# Substitutions in a nanobody against a Rhodococcus TIGR03086 protein

The target is a TIGR03086 family metal-binding protein from an unclassified Rhodococcus, and the sequence shown may be one domain of it. The site considered here combines helical and loop segments and has acidic, polar and hydrophobic side chains.

Target sequence: MTAPEQIDPRPIYRGATDWVTTLLRAVREDQHTLSTPCDEFDVLELSSHLVGTGGRIIAIAELGSPDSVSPISPDHDADTYARLADRAQQAWADDALLDKSIAGPWGESTGRFALWAYTNEALVHGWDLAVAIGQP

The binder is a 112-residue nanobody (VHH), numbered sequentially along its chain rather than by an antibody scheme.

Starting binder: EVQLVESGGGLVQAGGSLRLSCVASGIGFNMPRLAWYRQPPGNERDWVATIEGWRTFYADSVKGRFTVSRDNAKNTLYLQMNSLEPEDTATYYCWDMAFEIWGQGTLVTVSS

Computed backbone of the complex, before any changes:
Amino acid sequence: MTAPEQIDPRPIYRGATDWVTTLLRAVREDQHTLSTPCDEFDVLELSSHLVGTGGRIIAIAELGSPDSVSPISPDHDADTYARLADRAQQAWADDALLDKSIAGPWGESTGRFALWAYTNEALVHGWDLAVAIGQP
Amino acid sequence: EVQLVESGGGLVQAGGSLRLSCVASGIGFNMPRLAWYRQPPGNERDWVATIEGWRTFYADSVKGRFTVSRDNAKNTLYLQMNSLEPEDTATYYCWDMAFEIWGQGTLVTVSS
Repeated sequence: MTAPEQIDPRPIYRGATDWVTTLLRAVREDQHTLSTPCDEFDVLELSSHLVGTGGRIIAIAELGSPDSVSPISPDHDADTYARLADRAQQAWADDALLDKSIAGPWGESTGRFALWAYTNEALVHGWDLAVAIGQP
Repeated sequence: EVQLVESGGGLVQAGGSLRLSCVASGIGFNMPRLAWYRQPPGNERDWVATIEGWRTFYADSVKGRFTVSRDNAKNTLYLQMNSLEPEDTATYYCWDMAFEIWGQGTLVTVSS
């Protein structure tokens, strides 16, 4: 990497996942079938996807690949998501992981790139969820 | 009504193979995201495999031995299980994300 000034994504990921946790806690069961701005997902499906991606970022840190973690989860509640977010902070605590080369289906990238991609995932789908359930 | 029905379970000796089926029924059912789970006796339900569109995902404990696939014309999800071990003994369930429904399960017993 020739640009060592790249911003550390870990505090931003923490903030994004704290926000998504708040949103998931606000989801009511009667809202599960509401449409979201994302054509692929209603509220329930989006919640399931968010929990899945929360687990996959941990697998990247610990195993070098997300492939052993399902992209969807029947356990899609806020407490599950919050526990995964806390584990992700612990799993990514080693600064060296940010510059470590990761091989995946998208090709070779860095841990920094992966964590930014998952941060963007949390923010974009957090917005989709917030709109669908009427939260700020 | 959308329903998931698993079949193909049974008693098999270690090293053997089984193929499980999960048939979905209901008007307009489309299965973009489906998974297999298993519940060993006296234990919690564990994830086995997921199919999402054309992509497949496997738990480490079954990778290389199990293959998930589907036949969209028949609304059927399959789990091919090879090199079975006694630790694979469980009730196997299919799950659909979109409808958040589970099948009734099919028992697989692997004897030594």

All structures and binding effects here are computed, not measured. Each candidate carries one substitution and is compared with the template, the best design so far. The first template is the starting binder, which the model cannot place reliably on the target.

## A98→N

Adding A98→N to the binder should make binding weaker. Neither alanine nor the neutral amide of asparagine at this CDR3 position gives a dependable pose, so contacts cannot explain the difference. The template keeps A98.

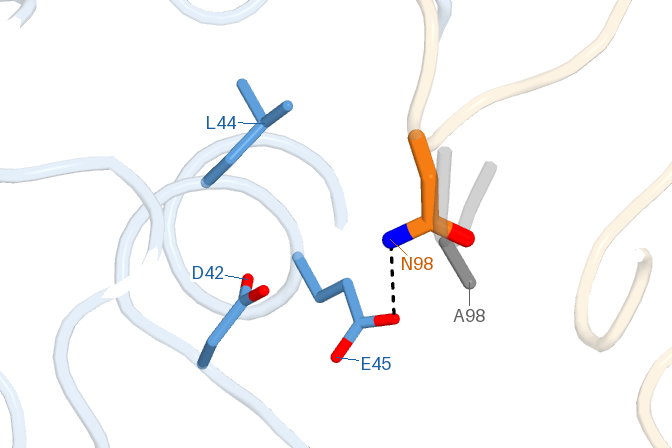
Close-up of A98→N with target D42, L44 and E45, showing the old side chain in gray, the new one in orange and target residues in blue. The close-ups each come from a single predicted structure, whose polar contacts are dashed; some don't hold up in repeat predictions, and the text doesn't count them.

## T50→I

T50→I makes predicted binding weaker. It replaces a hydroxyl in CDR2 with a hydrocarbon group, but the binder's placement is uncertain before and after, leaving the cause open. T50 stays.

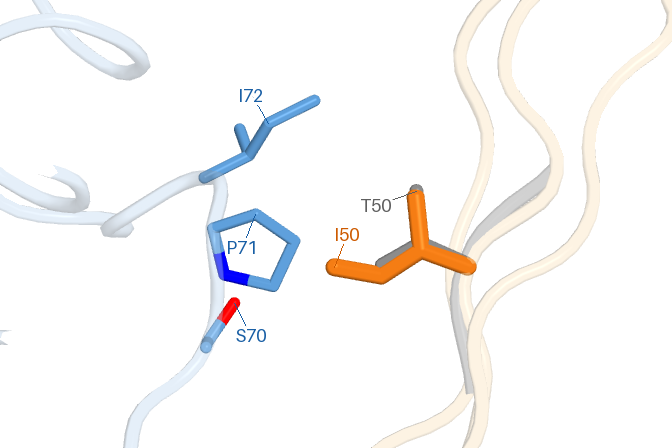
T50→I with target S70, P71 and I72, the old binder laid onto the new pose.

## A98→R

In the A98→R variant, the binder's modelled hold on the target is much stronger. A well-defined pose appears, in which R98 forms a salt bridge with target E45. Arginine offers reach and a positive charge that alanine and asparagine lack, and these probably anchor CDR3 to the acidic helix residue. This candidate becomes the template.

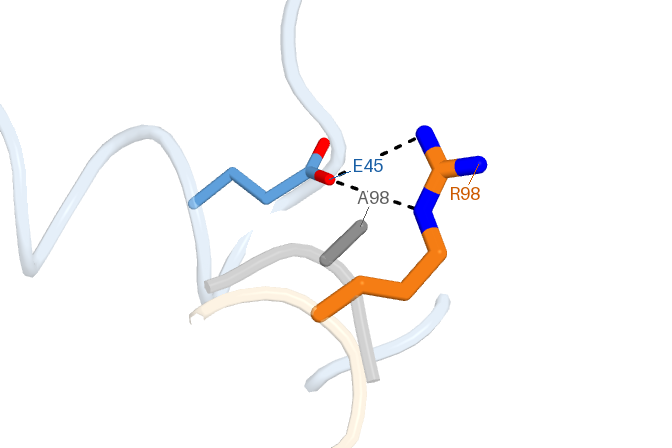
A98→R with target E45.

## R98→Y

With R98→Y introduced, the predicted affinity falls sharply. The salt bridge to target E45 is gone, and the pose becomes uncertain again. Tyrosine is large but neutral, which suggests that this position needs charge more than bulk. R98 stays.

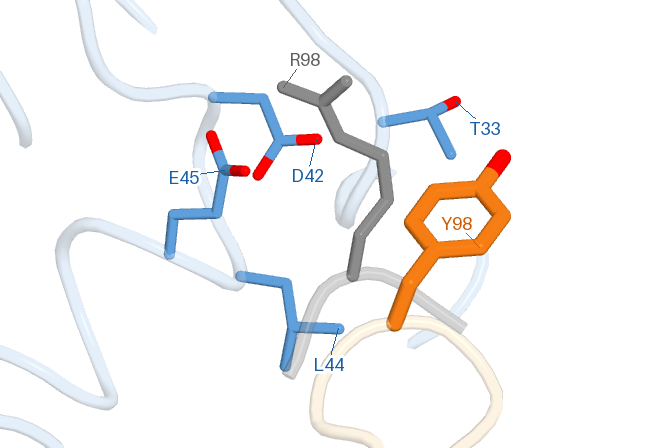
R98→Y with target T33, D42, L44 and E45.

## E100→Q

Adding E100→Q should make little difference to binding. In CDR3, E100 rests against target L44 and hydrogen-bonds to target H76. The similarly shaped glutamine keeps the L44 contact but loses the hydrogen bond, so that bond and the negative charge seem dispensable in this template. With no clear gain, E100 remains.

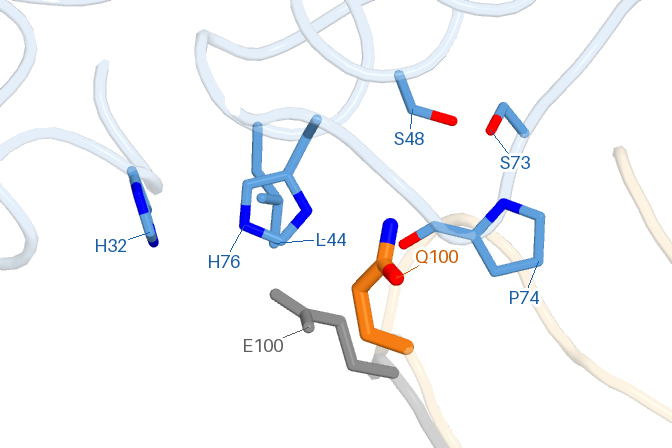
E100→Q with target H32, L44, S48, S73, P74 and H76.

## P32→V

P32→V leaves predicted binding about the same. The CDR1 proline only grazes target E45, and valine makes no lasting contact, so there is apparently little to lose here. The template keeps P32.

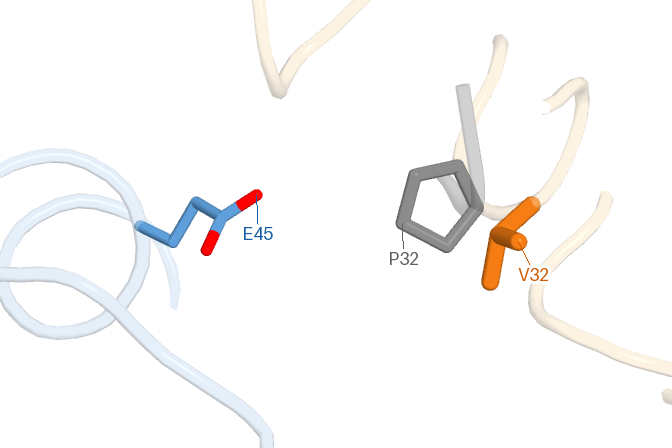
P32→V with target E45.

## R33→L

In the R33→L variant, the binder's computed hold is much weaker. In CDR1, R33 hydrogen-bonds to the backbone of target E40, lies against F41 and I72, and forms a salt bridge with E45. Leucine can make neither polar interaction and evidently offers too little in exchange, as no reliable pose remains. The candidate is dropped.

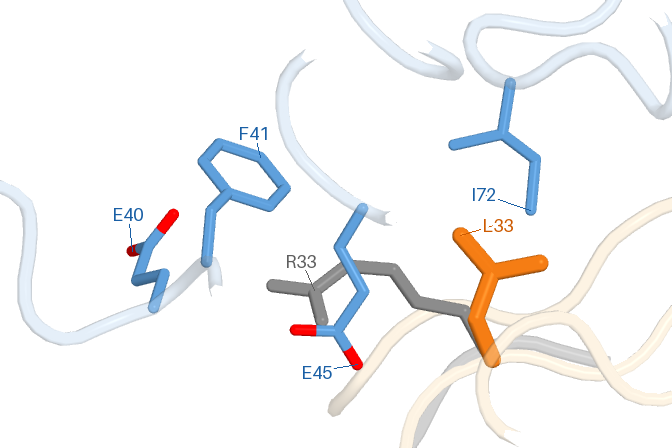
R33→L with target E40, F41, E45 and I72, the variant laid onto the earlier design's pose.

## M97→K

With M97→K introduced, the expected affinity drops steeply. In CDR3, M97 nestles against target E45, S48 and I72, whereas the lysine variant has no settled pose. Although E45 is acidic, this spot probably encloses the side chain too closely to suit a charged group that prefers water. M97 stays.

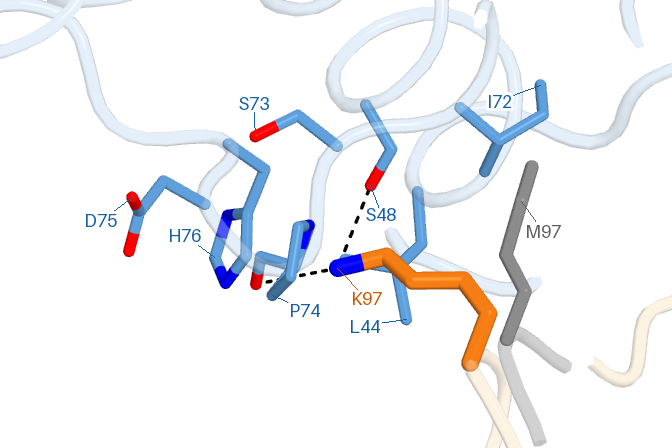
M97→K with target L44, S48, I72, S73, P74, D75 and H76.

## R33→I

Adding R33→I should make binding tighter. Isoleucine gives up arginine's hydrogen bond, salt bridge and contact with target F41, and sits against target E45 and I72.

The interface also shifts elsewhere. Binder W47 gains contact with target P71, binder R55 forms a salt bridge with target E40, and binder D60 makes a backbone-to-backbone hydrogen bond with target D67. Meanwhile binder T50 loses its hydrogen bond to target S70 and its contacts with P71 and I72.

Since leucine fared so poorly here, hydrophobicity alone cannot explain the gain. Isoleucine branches closer to the backbone, and that shape may allow the adjusted fit. This candidate becomes the template.

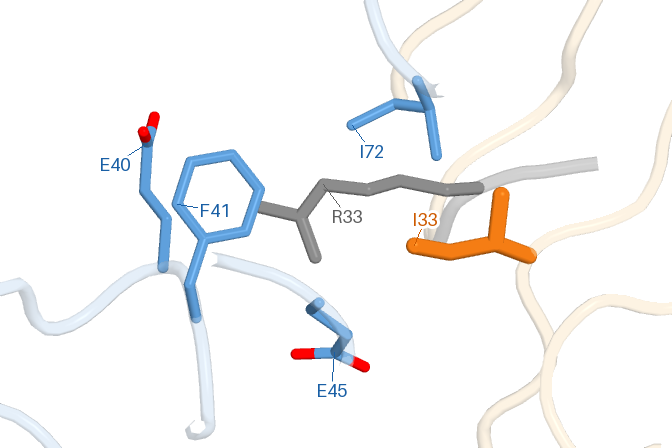
R33→I with target E40, F41, E45 and I72.

## W54→T

W54→T makes no real difference to modelled binding. Neither side chain at this CDR2 position stays in touch with the target, which probably explains why so large a size change is tolerated. Binder D60 loses some packing against target D67 without evident cost. W54 is retained.

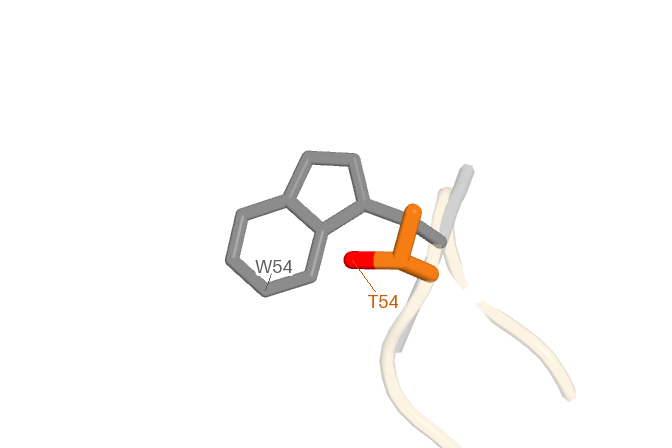
W54→T, with no target residue close enough to be drawn.

## E100→P

In the E100→P variant, the binder's predicted hold is far weaker. The hydrogen bond to target H76 disappears along with any dependable pose. Glutamine lost that bond harmlessly in an earlier template, so the likelier cause is proline's ring, which restricts the backbone and may distort CDR3. E100 stays.

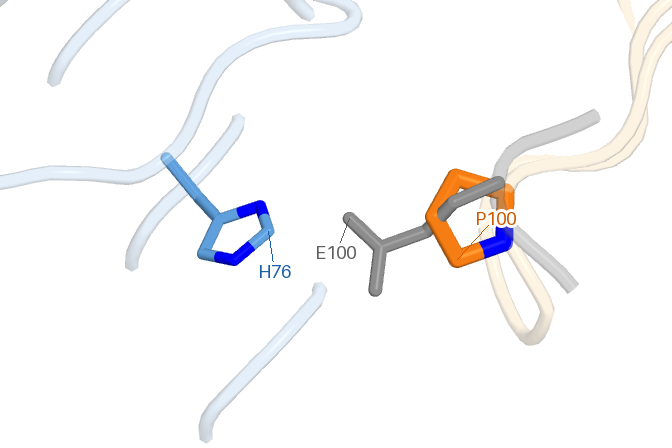
E100→P with target H76.

## M97→F

With M97→F introduced, the computed affinity falls a long way. In the current template, M97 contacts target L44 and E45, while the phenylalanine variant cannot be placed with confidence. The rigid ring is hydrophobic but may be too broad for the space that flexible methionine occupies. The template is unchanged.

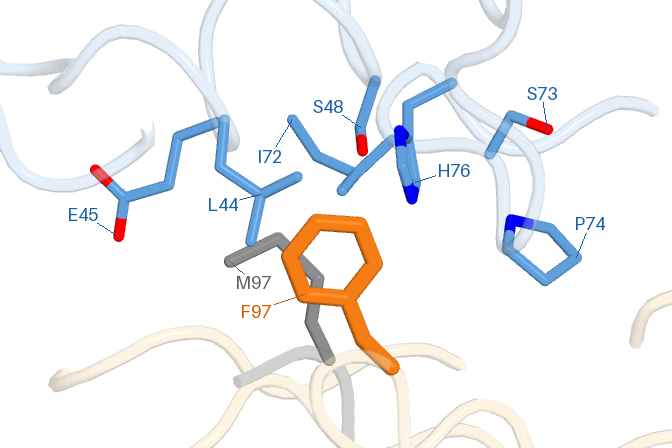
M97→F with target L44, E45, S48, I72, S73, P74 and H76.

## F57→W

Adding F57→W should leave binding much as it is. Both aromatic side chains at this CDR2 position lie against target P71. Proline pairs well with aromatic faces, and the smaller ring seems to be enough. F57 remains.

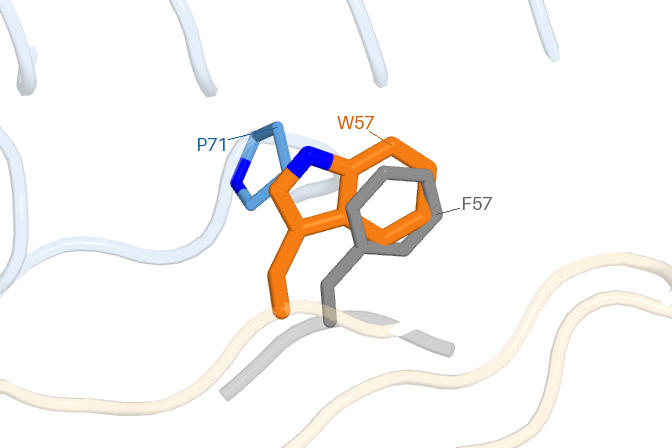
F57→W with target P71.

## G53→K

G53→K makes predicted binding stronger. Neither residue holds a steady contact with the target, so the contacts do not explain the gain. Lysine might restrain CDR2 more than glycine does, or add a distant attraction to the acidic surface, but both ideas are conjecture. This candidate becomes the template.

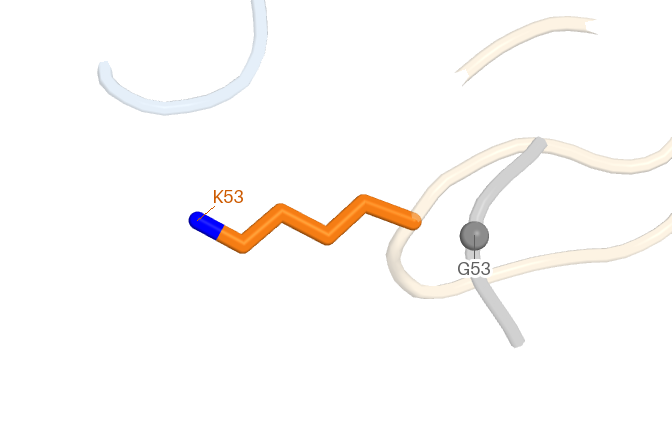
G53→K, with no target residue close enough to be drawn.

## M97→L

In the M97→L variant, the binder's modelled hold is stronger. Leucine keeps methionine's contacts with target L44 and E45 and adds one with S48. Given the lysine and phenylalanine results, this space appears to prefer a neutral, medium-sized aliphatic group. The gain comes despite binder E52 now sitting near target E40, which has the same charge. The substitution is kept.

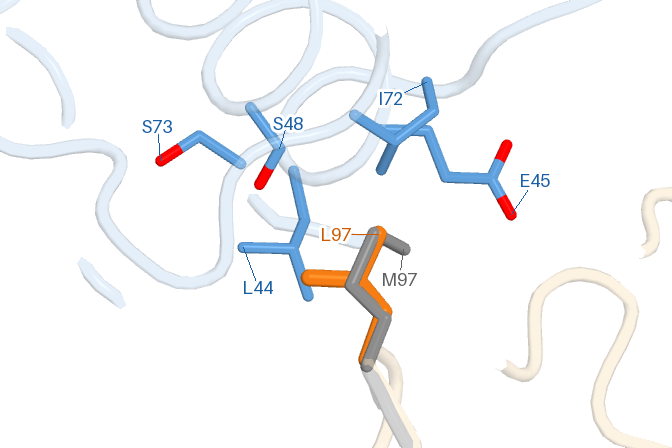
M97→L with target L44, E45, S48, I72 and S73.

## The resulting design

The best design combines R33→I/G53→K/M97→L/A98→R. It has a confidently modelled interface and is predicted to bind far better than the starting binder.

Final binder: EVQLVESGGGLVQAGGSLRLSCVASGIGFNMPILAWYRQPPGNERDWVATIEKWRTFYADSVKGRFTVSRDNAKNTLYLQMNSLEPEDTATYYCWDLRFEIWGQGTLVTVSS

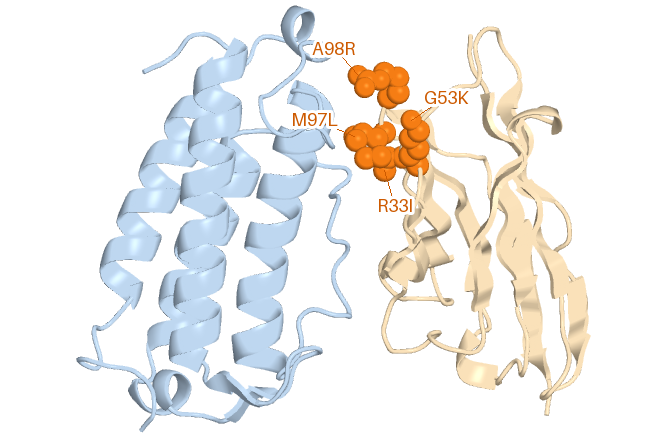
The whole final complex, with the target in pale blue, the binder in pale orange and the side chains that differ from the start as orange spheres.

## What this target wants from a binder

The predictions favor positive charges facing the target's acidic residues. Binder R98 is the clearest case, bridging to target D42 and E45 in the final design. Binder R55 pairs with target E40 and binder K63 with target D67, though neither was varied.

Beside this anchor, the predictions favor aliphatic side chains of particular shapes: leucine at binder position 97 against target L44, E45 and S48, and isoleucine at 33 against target E45 and I72. Lysine is preferred to glycine at 53, for reasons that remain unclear.

Aromatic binder residues cover the target loop from S68 to P74. W47 spans S68 to P71, F57 meets P71, W95 covers I72 to P74, and Y37 and W102 meet P74. Only position 57 was tested, and tryptophan serves about equally well there. Binder E100 contacts target H76, although glutamine was tolerated, and positions 32 and 54 were indifferent to the substitutions tried.

The predictions argue against the neutral residues tried at 98, lysine or phenylalanine at 97, leucine at 33 and proline at 100. Isoleucine at 50 was also unfavorable, though it was tried only before a pose was established.